# Tuning a minibinder for a Suillus lectin domain

The target was a ricin B lectin domain-containing protein from Suillus.

Target sequence: MLSGTRKIFNVMYPNQVIDLQQGGSTDGTPITGYAYDANGTNQHQRWFVQVLEMDAEGNNITVKLTNNGNGIYMRAEQETLGRELFGSHIATKWTLVKQNDMGQYMIQAQEGELVCVLENGENSTPITLAVPDDGDNSQLWTLSDT

Starting minibinder: SKIIKIILEVYDELFRKAFKFLRKLIKELIKAIKKGGSPKKVQNLKIRIPRVIKILVELVKAFKQDLKAAKSGGSFEGREFSPLARRYLRRRQ

Predicted structure:
């Protein structure tokens, strides 16, 4: 079950998680890839997964993602190529689209076709929207409660 | 110039990926129609293909803007690059 508090790891850059930059609580705080906190103290790398609906097969799971550190949502202001994600008090509905039996998902903006990508493994790299590409592990994510 | 080369390389990759995805959806639609796929699957693909075409149209607009900006004179900050190009240009500089 995907609901609950999760770290969201990138498959291509597996030491990188989705992070709310420096725990900012204002609309427009950047959402970036960042090295996961092995000590487990960084609440800005934890996202509460609120499941809104799910198809019968569990292959398409509509969610809201709320940062555990300050309670703001993961949002794309518009669904356009290269759109950077920001924290906001207004939520985007995301669809977790199961890609395989290894628990790897694309994170799709519900109003369109674009998916979240991490294009670089360097800390503070913005999470952006891209056209889905089946061979691109930088568009694949795993959710872990550890 | 180096800026023009970067713009051309970025957009070549973006267009290639977008056309690859469009072709995938069109192939799926053709297959679903030929093999009597469910009406729901066919209707879904008919909604999705125009969405990808819209993405391509916006990509063309951004490309034209960014190529014009890449060819203009003046400071990097004063040129009218799209947000997409500014992200790639700052990373590759």
């Amino acid at each position: 079950m995907l609901s609950g508090t999760r770290k969201i790891f990138n498959v291509m850059y597996p030491n990188q998680v989705i992070d709310l930059q420096q725990g900012g609580s204002t609309d427009g705080t950047p959402i970036t890839g960042y090295a996961y906190d092995a000590n487990g103290t960084n609440q800005h790398q934890r996202w509460f997964v609120q499941v809104l609906e799910m198809d019968a097969e569990g292959n398409n799971i509509t969610v809201k993602l709320t940062n555990n550190g300050n309670g703001i949502y993961m949002r794309a202001e518009q669904e356009t190529l290269g759109r950077e994600l920001f924290g906001s008090h207004i939520a985007t509905k995301w669809t977790l689209v199961k890609q395989n039996d290894m628990g790897q998902y694309m994170i799709q903006a519900q109003e369109g076709e674009l998916v979240c990508v991490l294009e670089n493994g360097e800390n503070s790299t913005p999470i952006t929207l891209a056209v889905p590409d089946d061979g691109d592990n930088s568009q694949l994510w795993t959710l872990s409660d550890t | 110039s180096k800026i023009i080369k970067i713009i051309l390389e970025v957009y070549d990759e973006l267009f290639r990926k977008a056309f690859k995805f469009l072709r995938k959806l069109i192939k799926e639609l053709i297959k679903a129609i030929k093999k009597g796929g469910s009406p729901k699957k066919v209707q879904n693909l008919k909604i999705r293909i125009p969405r990808v075409i819209k993405i391509l149209v916006e990509l063309v607009k951004a490309f034209k803007q960014d190529l014009k900006a890449a060819k203009s004179g003046g400071s990097f900050e004063g040129r009218e690059f799209s947000p997409l190009a500014r992200r790639y240009l700052r990373r590759r500089q």

Every structure and binding outcome described here was predicted by computer rather than measured.

## Mutant 1

A quick pass on Lys17Arg with Lys24Arg predicted weaker binding than the starting design, which remained the template for further mutation. On the binder's first helix, Lys17 had only grazed the target, whereas Arg17 formed salt bridges with target Asp133 and Asp136. Arg24 kept the lysine's bridge to target Asp134. These contacts do not explain the decline.

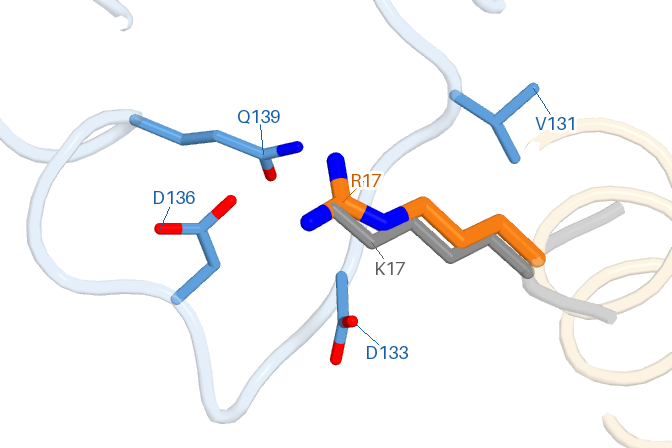
Lys17Arg near target Asp133 and Asp136, with the old side chain in gray, the new one in orange and target residues in blue. Throughout, dashed lines are the polar contacts of just the one model drawn; the description keeps to bonds found in a majority of the models.

## Mutant 2

Lys17Arg, Phe21Tyr and Leu84Met together appeared to improve predicted binding, and this mutant became the template. Arg17 again bridged to target Asp133 and Asp136. Nearby, Tyr21 preserved the ring's packing against target Glu113, Val131 and Pro132 and added a hydrogen bond to Glu113, something a phenylalanine side chain cannot offer. On the third helix, flexible Met84 settled against target Leu81, which the leucine had only brushed. Any of the three mutations could have contributed.

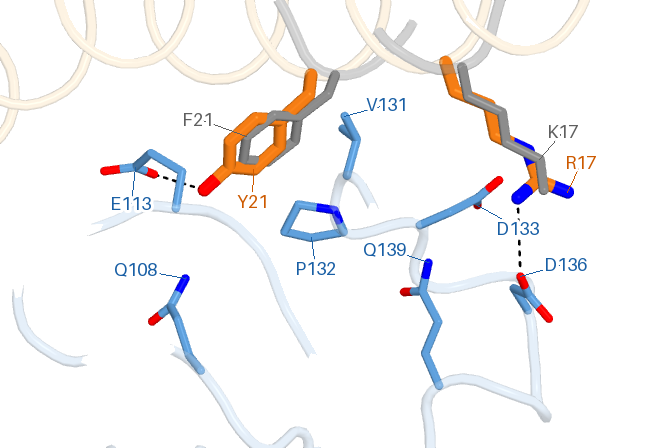
Phe21Tyr and Lys17Arg near target Glu113, Val131, Pro132, Asp133 and Asp136.

## Mutant 3

The Arg51Asn and Ser72Lys mutant's predicted affinity decreased. On the second helix, Arg51 had rested against target Glu111 and formed a salt bridge with Glu113. The shorter, neutral asparagine reached only Glu113, with a hydrogen bond replacing the bridge. Binder loop position 72 made no lasting contact either way, so the lost charge pairing is the likelier cause.

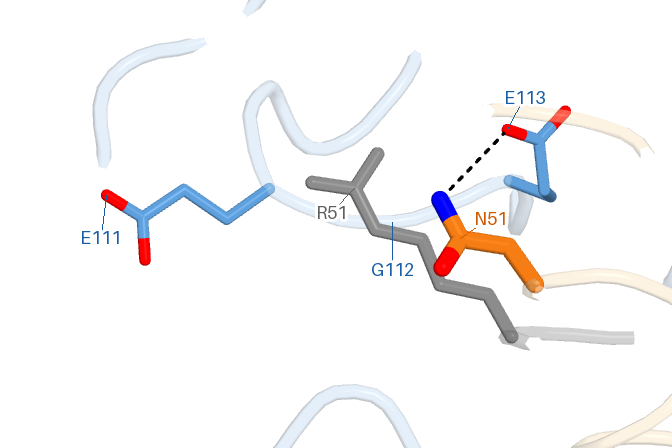
Arg51Asn beside target Glu111, Gly112 and Glu113.

## Mutant 4

A first look at Tyr21Arg with Arg51Asn predicted much weaker binding. The mutant could not be placed reliably on the target, leaving no new contacts to interpret. Both original side chains had held target Glu113, so replacing them together may have undermined that anchor.

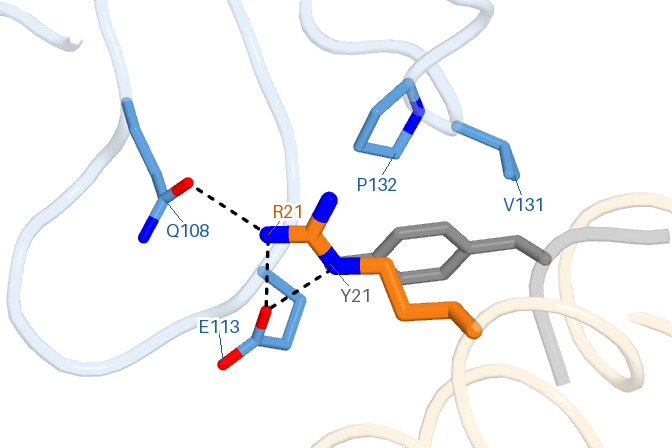
Tyr21Arg with target Gln108, Glu113, Val131 and Pro132.

## Mutant 5

Tyr21Asn with Met84Val appeared to impair modelled binding severely. Asn21 lost the tyrosine's hold on target Glu113 and only skimmed Val131 and Pro132, while Val84 still touched target Leu81. Salt bridges from binder Arg17 to target Asp136 and binder Lys20 to target Asp133 also disappeared. The small, polar asparagine was probably a poor substitute for a broad ring.

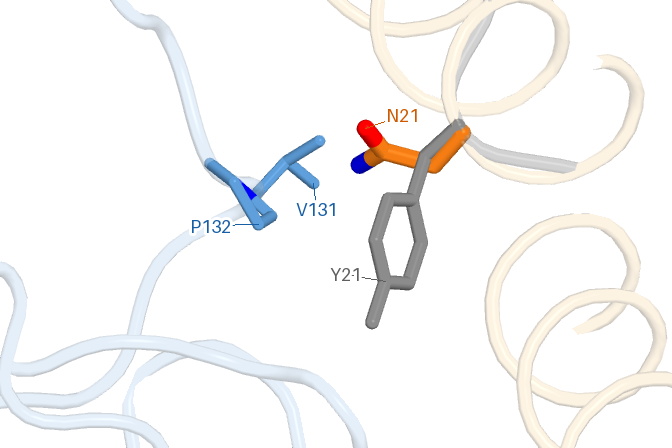
Tyr21Asn near target Val131 and Pro132, with the old binder laid onto the new pose.

## Mutant 6

With Leu14Lys, Arg87Lys and Arg91Tyr, computed affinity fell. Both new lysines formed salt bridges with target Glu119. However, Arg87's bridge to target Glu84 and its hydrogen bond to the Gly82 backbone were gone, and Tyr91 did not replace Arg91's bond to the target's Glu119 backbone. New charge pairs apparently could not make up for what these third-helix arginines had supplied.

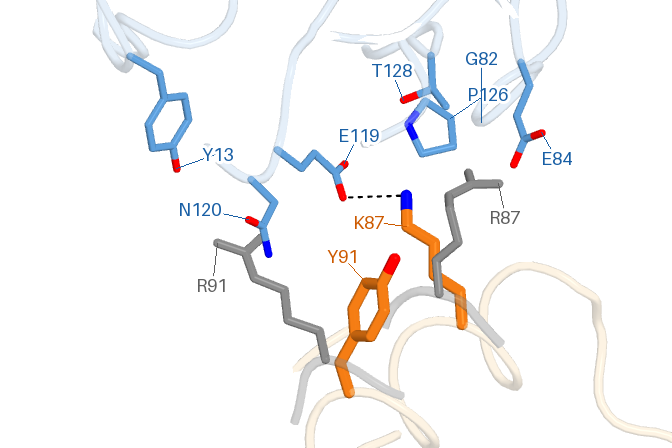
Arg87Lys and Arg91Tyr with target residues including Gly82, Glu84 and Glu119.

## Mutant 7

A quick pass on Ala18Leu with Arg91Pro predicted a loss of affinity. The larger Leu18 made fuller contact with target Val131, but Pro91 gave up the arginine's hold on target Glu119, and binder Arg87 switched its bridge from target Glu84 to Glu119. Proline also tends to disturb helices, which may have added to the cost.

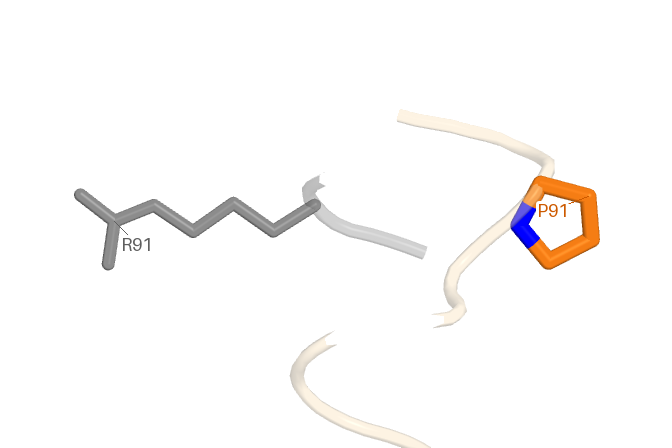
Arg91Pro, with the old binder laid onto the new pose and no target residue close enough to draw.

## Mutant 8

Arg48Lys, Arg51Lys and Ile55Trp appeared to weaken predicted binding sharply, and no trustworthy arrangement of the complex emerged. In the template, both arginines had bridged from the second helix to target Glu113, while Ile55 lay against target Leu114. The lysines kept the charge, so their shorter reach or the tryptophan's bulk may have been responsible.

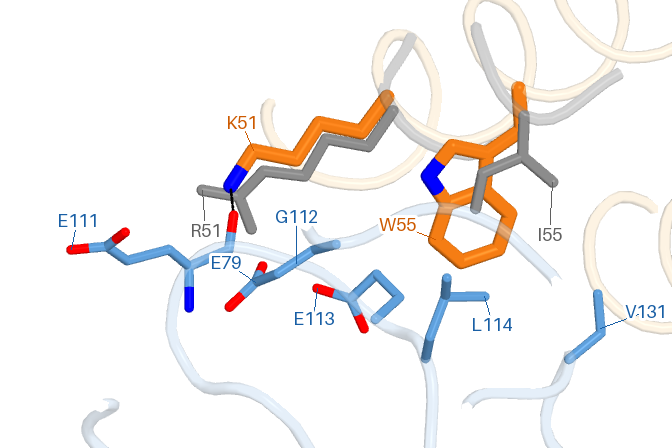
Ile55Trp and Arg51Lys with target residues including Glu111, Glu113 and Leu114.

## Mutant 9

The Arg48His and Met84Ser mutant's predicted affinity dropped steeply. His48 offered target Glu113 a hydrogen bond in place of a salt bridge, and small, polar Ser84 touched target Gly82 instead of Leu81. Binder Arg17 also lost its bridge to target Asp133, and binder Tyr88 and Arg91 lost their hydrogen bonds to target Glu119, suggesting a wider loosening.

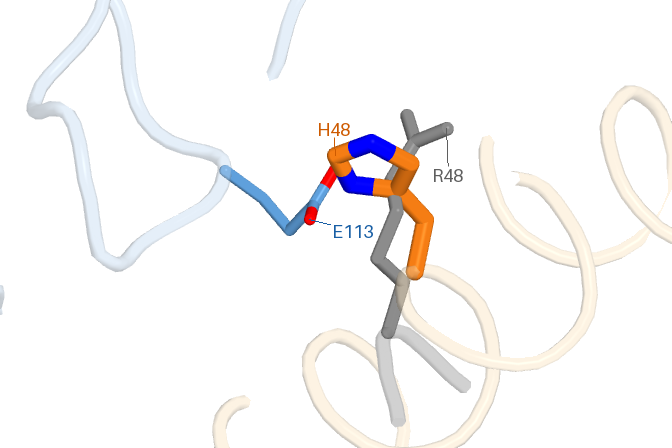
Arg48His beside target Glu113.

## Mutant 10

A brief check of Tyr21Arg with Arg79Pro predicted far poorer binding. Arg21 formed a salt bridge with target Glu113 but lost the ring's contact with Val131, and binder Arg51 lost its own bridge to that glutamate. Another arginine may simply have competed for the same partner. Binder loop position 79 had no stable contact before or after, though proline could have acted indirectly.

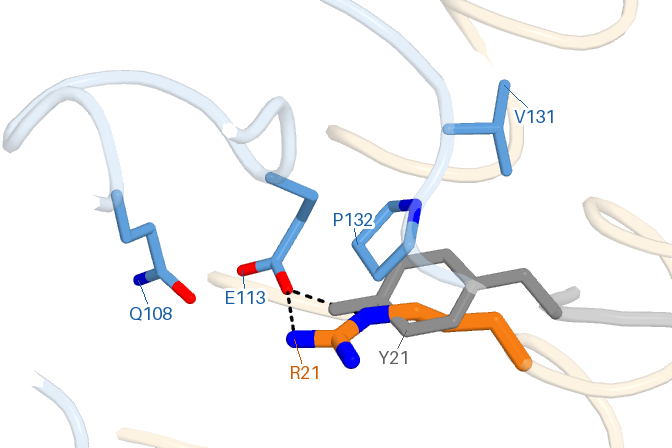
Tyr21Arg near target Gln108, Glu113, Val131 and Pro132.

## Mutant 11

Leu59Ala with Tyr88Arg appeared to strengthen predicted binding, and both mutations joined the template. Ala59, on the second helix, retained little of the leucine's contact with target Leu81. Arg88, on the third, lost the tyrosine's hydrogen bond to target Glu119 and found no regular partner. Binder Tyr21 gained a hydrogen bond to target Gln108, but contacts at the mutated sites do not explain the improvement.

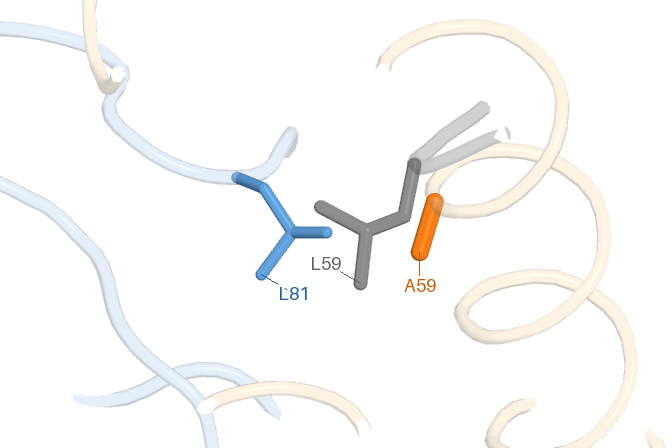
Leu59Ala beside target Leu81.

## Mutant 12

With Tyr21Phe, Arg51Phe and Arg91Tyr, expected affinity decreased greatly. Phe21 still lay against target Pro132 but could not hydrogen-bond to Gln108 or Glu113. Phe51 touched target Glu79 and Glu113 without the arginine's salt bridge, and binder position 91 stayed marginal. Surrounding the charged Glu113 with nonpolar rings was plausibly the main cost.

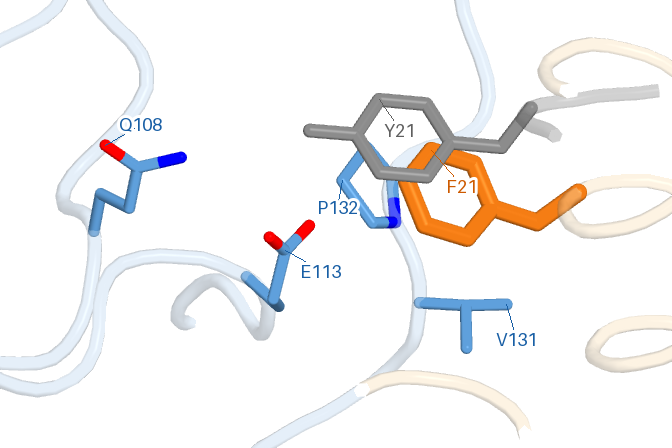
Tyr21Phe near target Gln108, Glu113, Val131 and Pro132.

## Mutant 13

A quick pass on Arg17Ser, Ala59Val and Arg87Lys predicted a large loss of binding. Ser17 still touched target Val131 but lacked the length and charge to bridge to Asp133 and Asp136. Lys87 again paired with target Glu119 in place of the arginine's bonds to Gly82 and Glu84. Val59, like the alanine, hardly reached target Leu81, leaving the lost arginines as the main suspects.

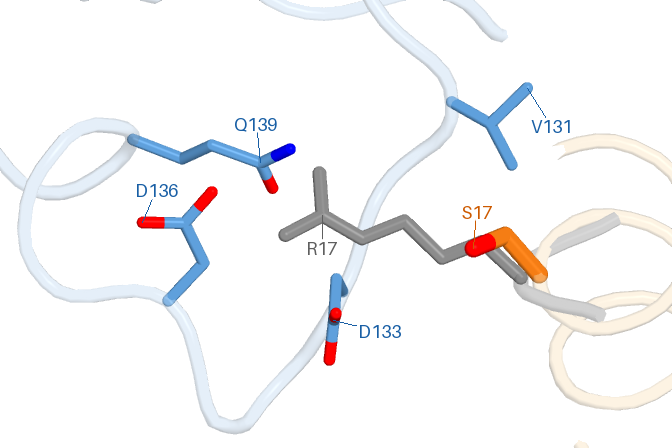
Arg17Ser near target Val131, Asp133, Asp136 and Gln139.

## Mutant 14

Leu25Val with Gly37Ala appeared to improve computed binding, and this mutant became the template. Leu25, on the first helix, had only grazed target Glu113, and neither Val25 nor loop residue Ala37 made lasting contact. Binder Met84 gained packing against target Leu81, while binder Tyr21 lost its bond to target Gln108. An effect on the binder's own shape is possible, but the contacts give no clear explanation.

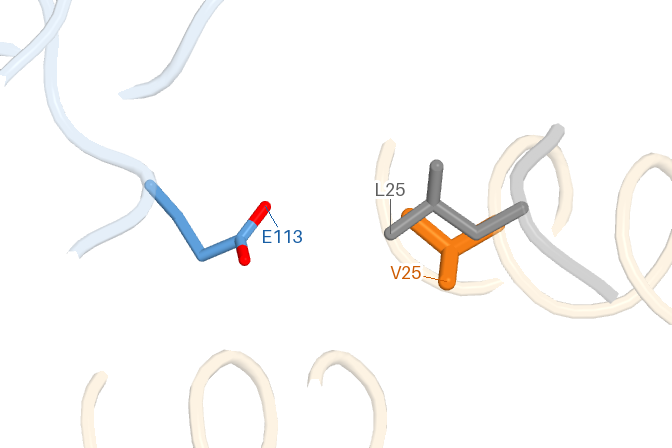
Leu25Val near target Glu113.

## Mutant 15

The Glu58Gln and Ala62Leu mutant's predicted affinity was roughly maintained, and the template stayed unchanged. On the second helix, Gln58 kept the glutamate's contacts with target Thr80 and Leu81, including a hydrogen bond to the Leu81 backbone. Leu62 newly reached that target leucine as binder Met84 lost it, perhaps an even trade.

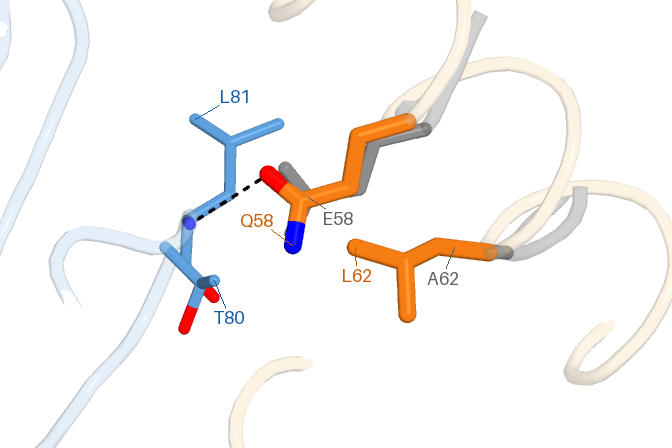
Glu58Gln and Ala62Leu beside target Thr80 and Leu81.

## Mutant 16

A quick look at Glu58Gln with Ser75Ala predicted little change in binding, and neither mutation was kept. Gln58 preserved the hydrogen bond to the target's Leu81 backbone and added another to that of Glu79, while binder loop position 75 remained without a stable partner. Binder Met84 lost target Leu81 and binder Arg87 lost a bridge to target Glu119, possibly offsetting the new bond.

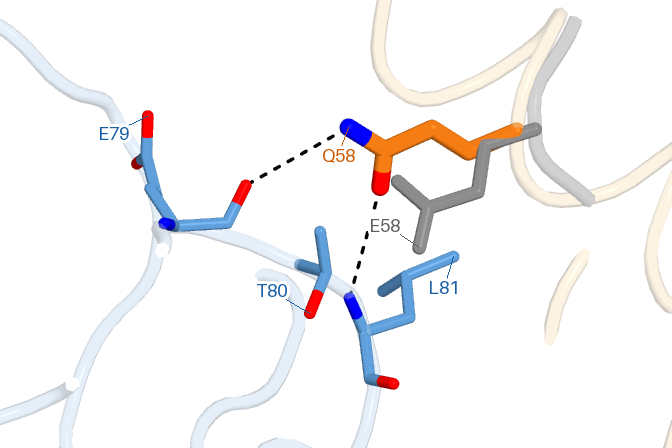
Glu58Gln beside target Glu79, Thr80 and Leu81.

## What this target wants

The best design was mutant 14, predicted to bind far better than the start, with a confidently modelled interface. It carried Lys17Arg, Phe21Tyr, Leu25Val, Gly37Ala, Leu59Ala, Leu84Met and Tyr88Arg.

Final sequence: SKIIKIILEVYDELFRRAFKYLRKVIKELIKAIKKGASPKKVQNLKIRIPRVIKILVEAVKAFKQDLKAAKSGGSFEGREFSPMARRRLRRRQ

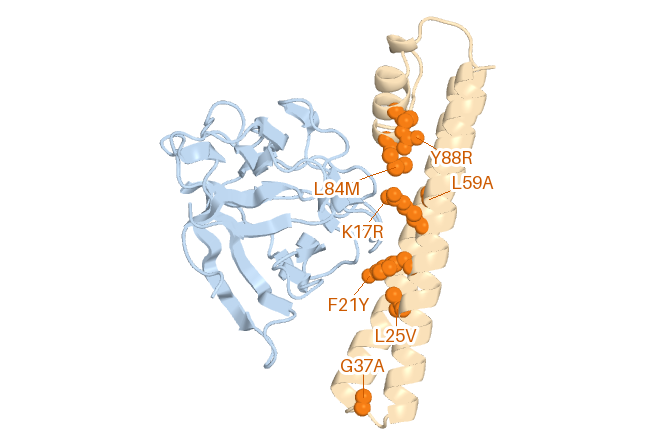
The final complex, with the target in pale blue, the binder in pale orange and side chains that differ from the start as orange spheres.

The predictions favored long, positively charged side chains facing the target's acidic loops. Binder Arg48 and Arg51 converged on target Glu113, joined by binder Tyr21, whose ring also covered target Val131 and Pro132. Binder Arg17, Lys20 and Lys24 paired with the target's Asp133, Asp134 and Asp136 cluster, while binder Arg87 engaged target Glu84, Glu119 and the Gly82 backbone.

Hydrophobic contacts completed the modelled interface, with binder Leu14, Ile55 and Met84 gathered around target Leu81. Nearby, binder position 58 accepted glutamate or glutamine, and position 59 did not need a large side chain.

Because mutations always came in groups, lessons about single positions remain inferences. Still, the predictions disfavored every mutant that replaced Tyr21 or an arginine at binder position 17, 48, 51, 87 or 91, including those in which lysine preserved the charge. They favored keeping both the tyrosine's ring and hydroxyl, along with arginine's reach and capacity for hydrogen bonding.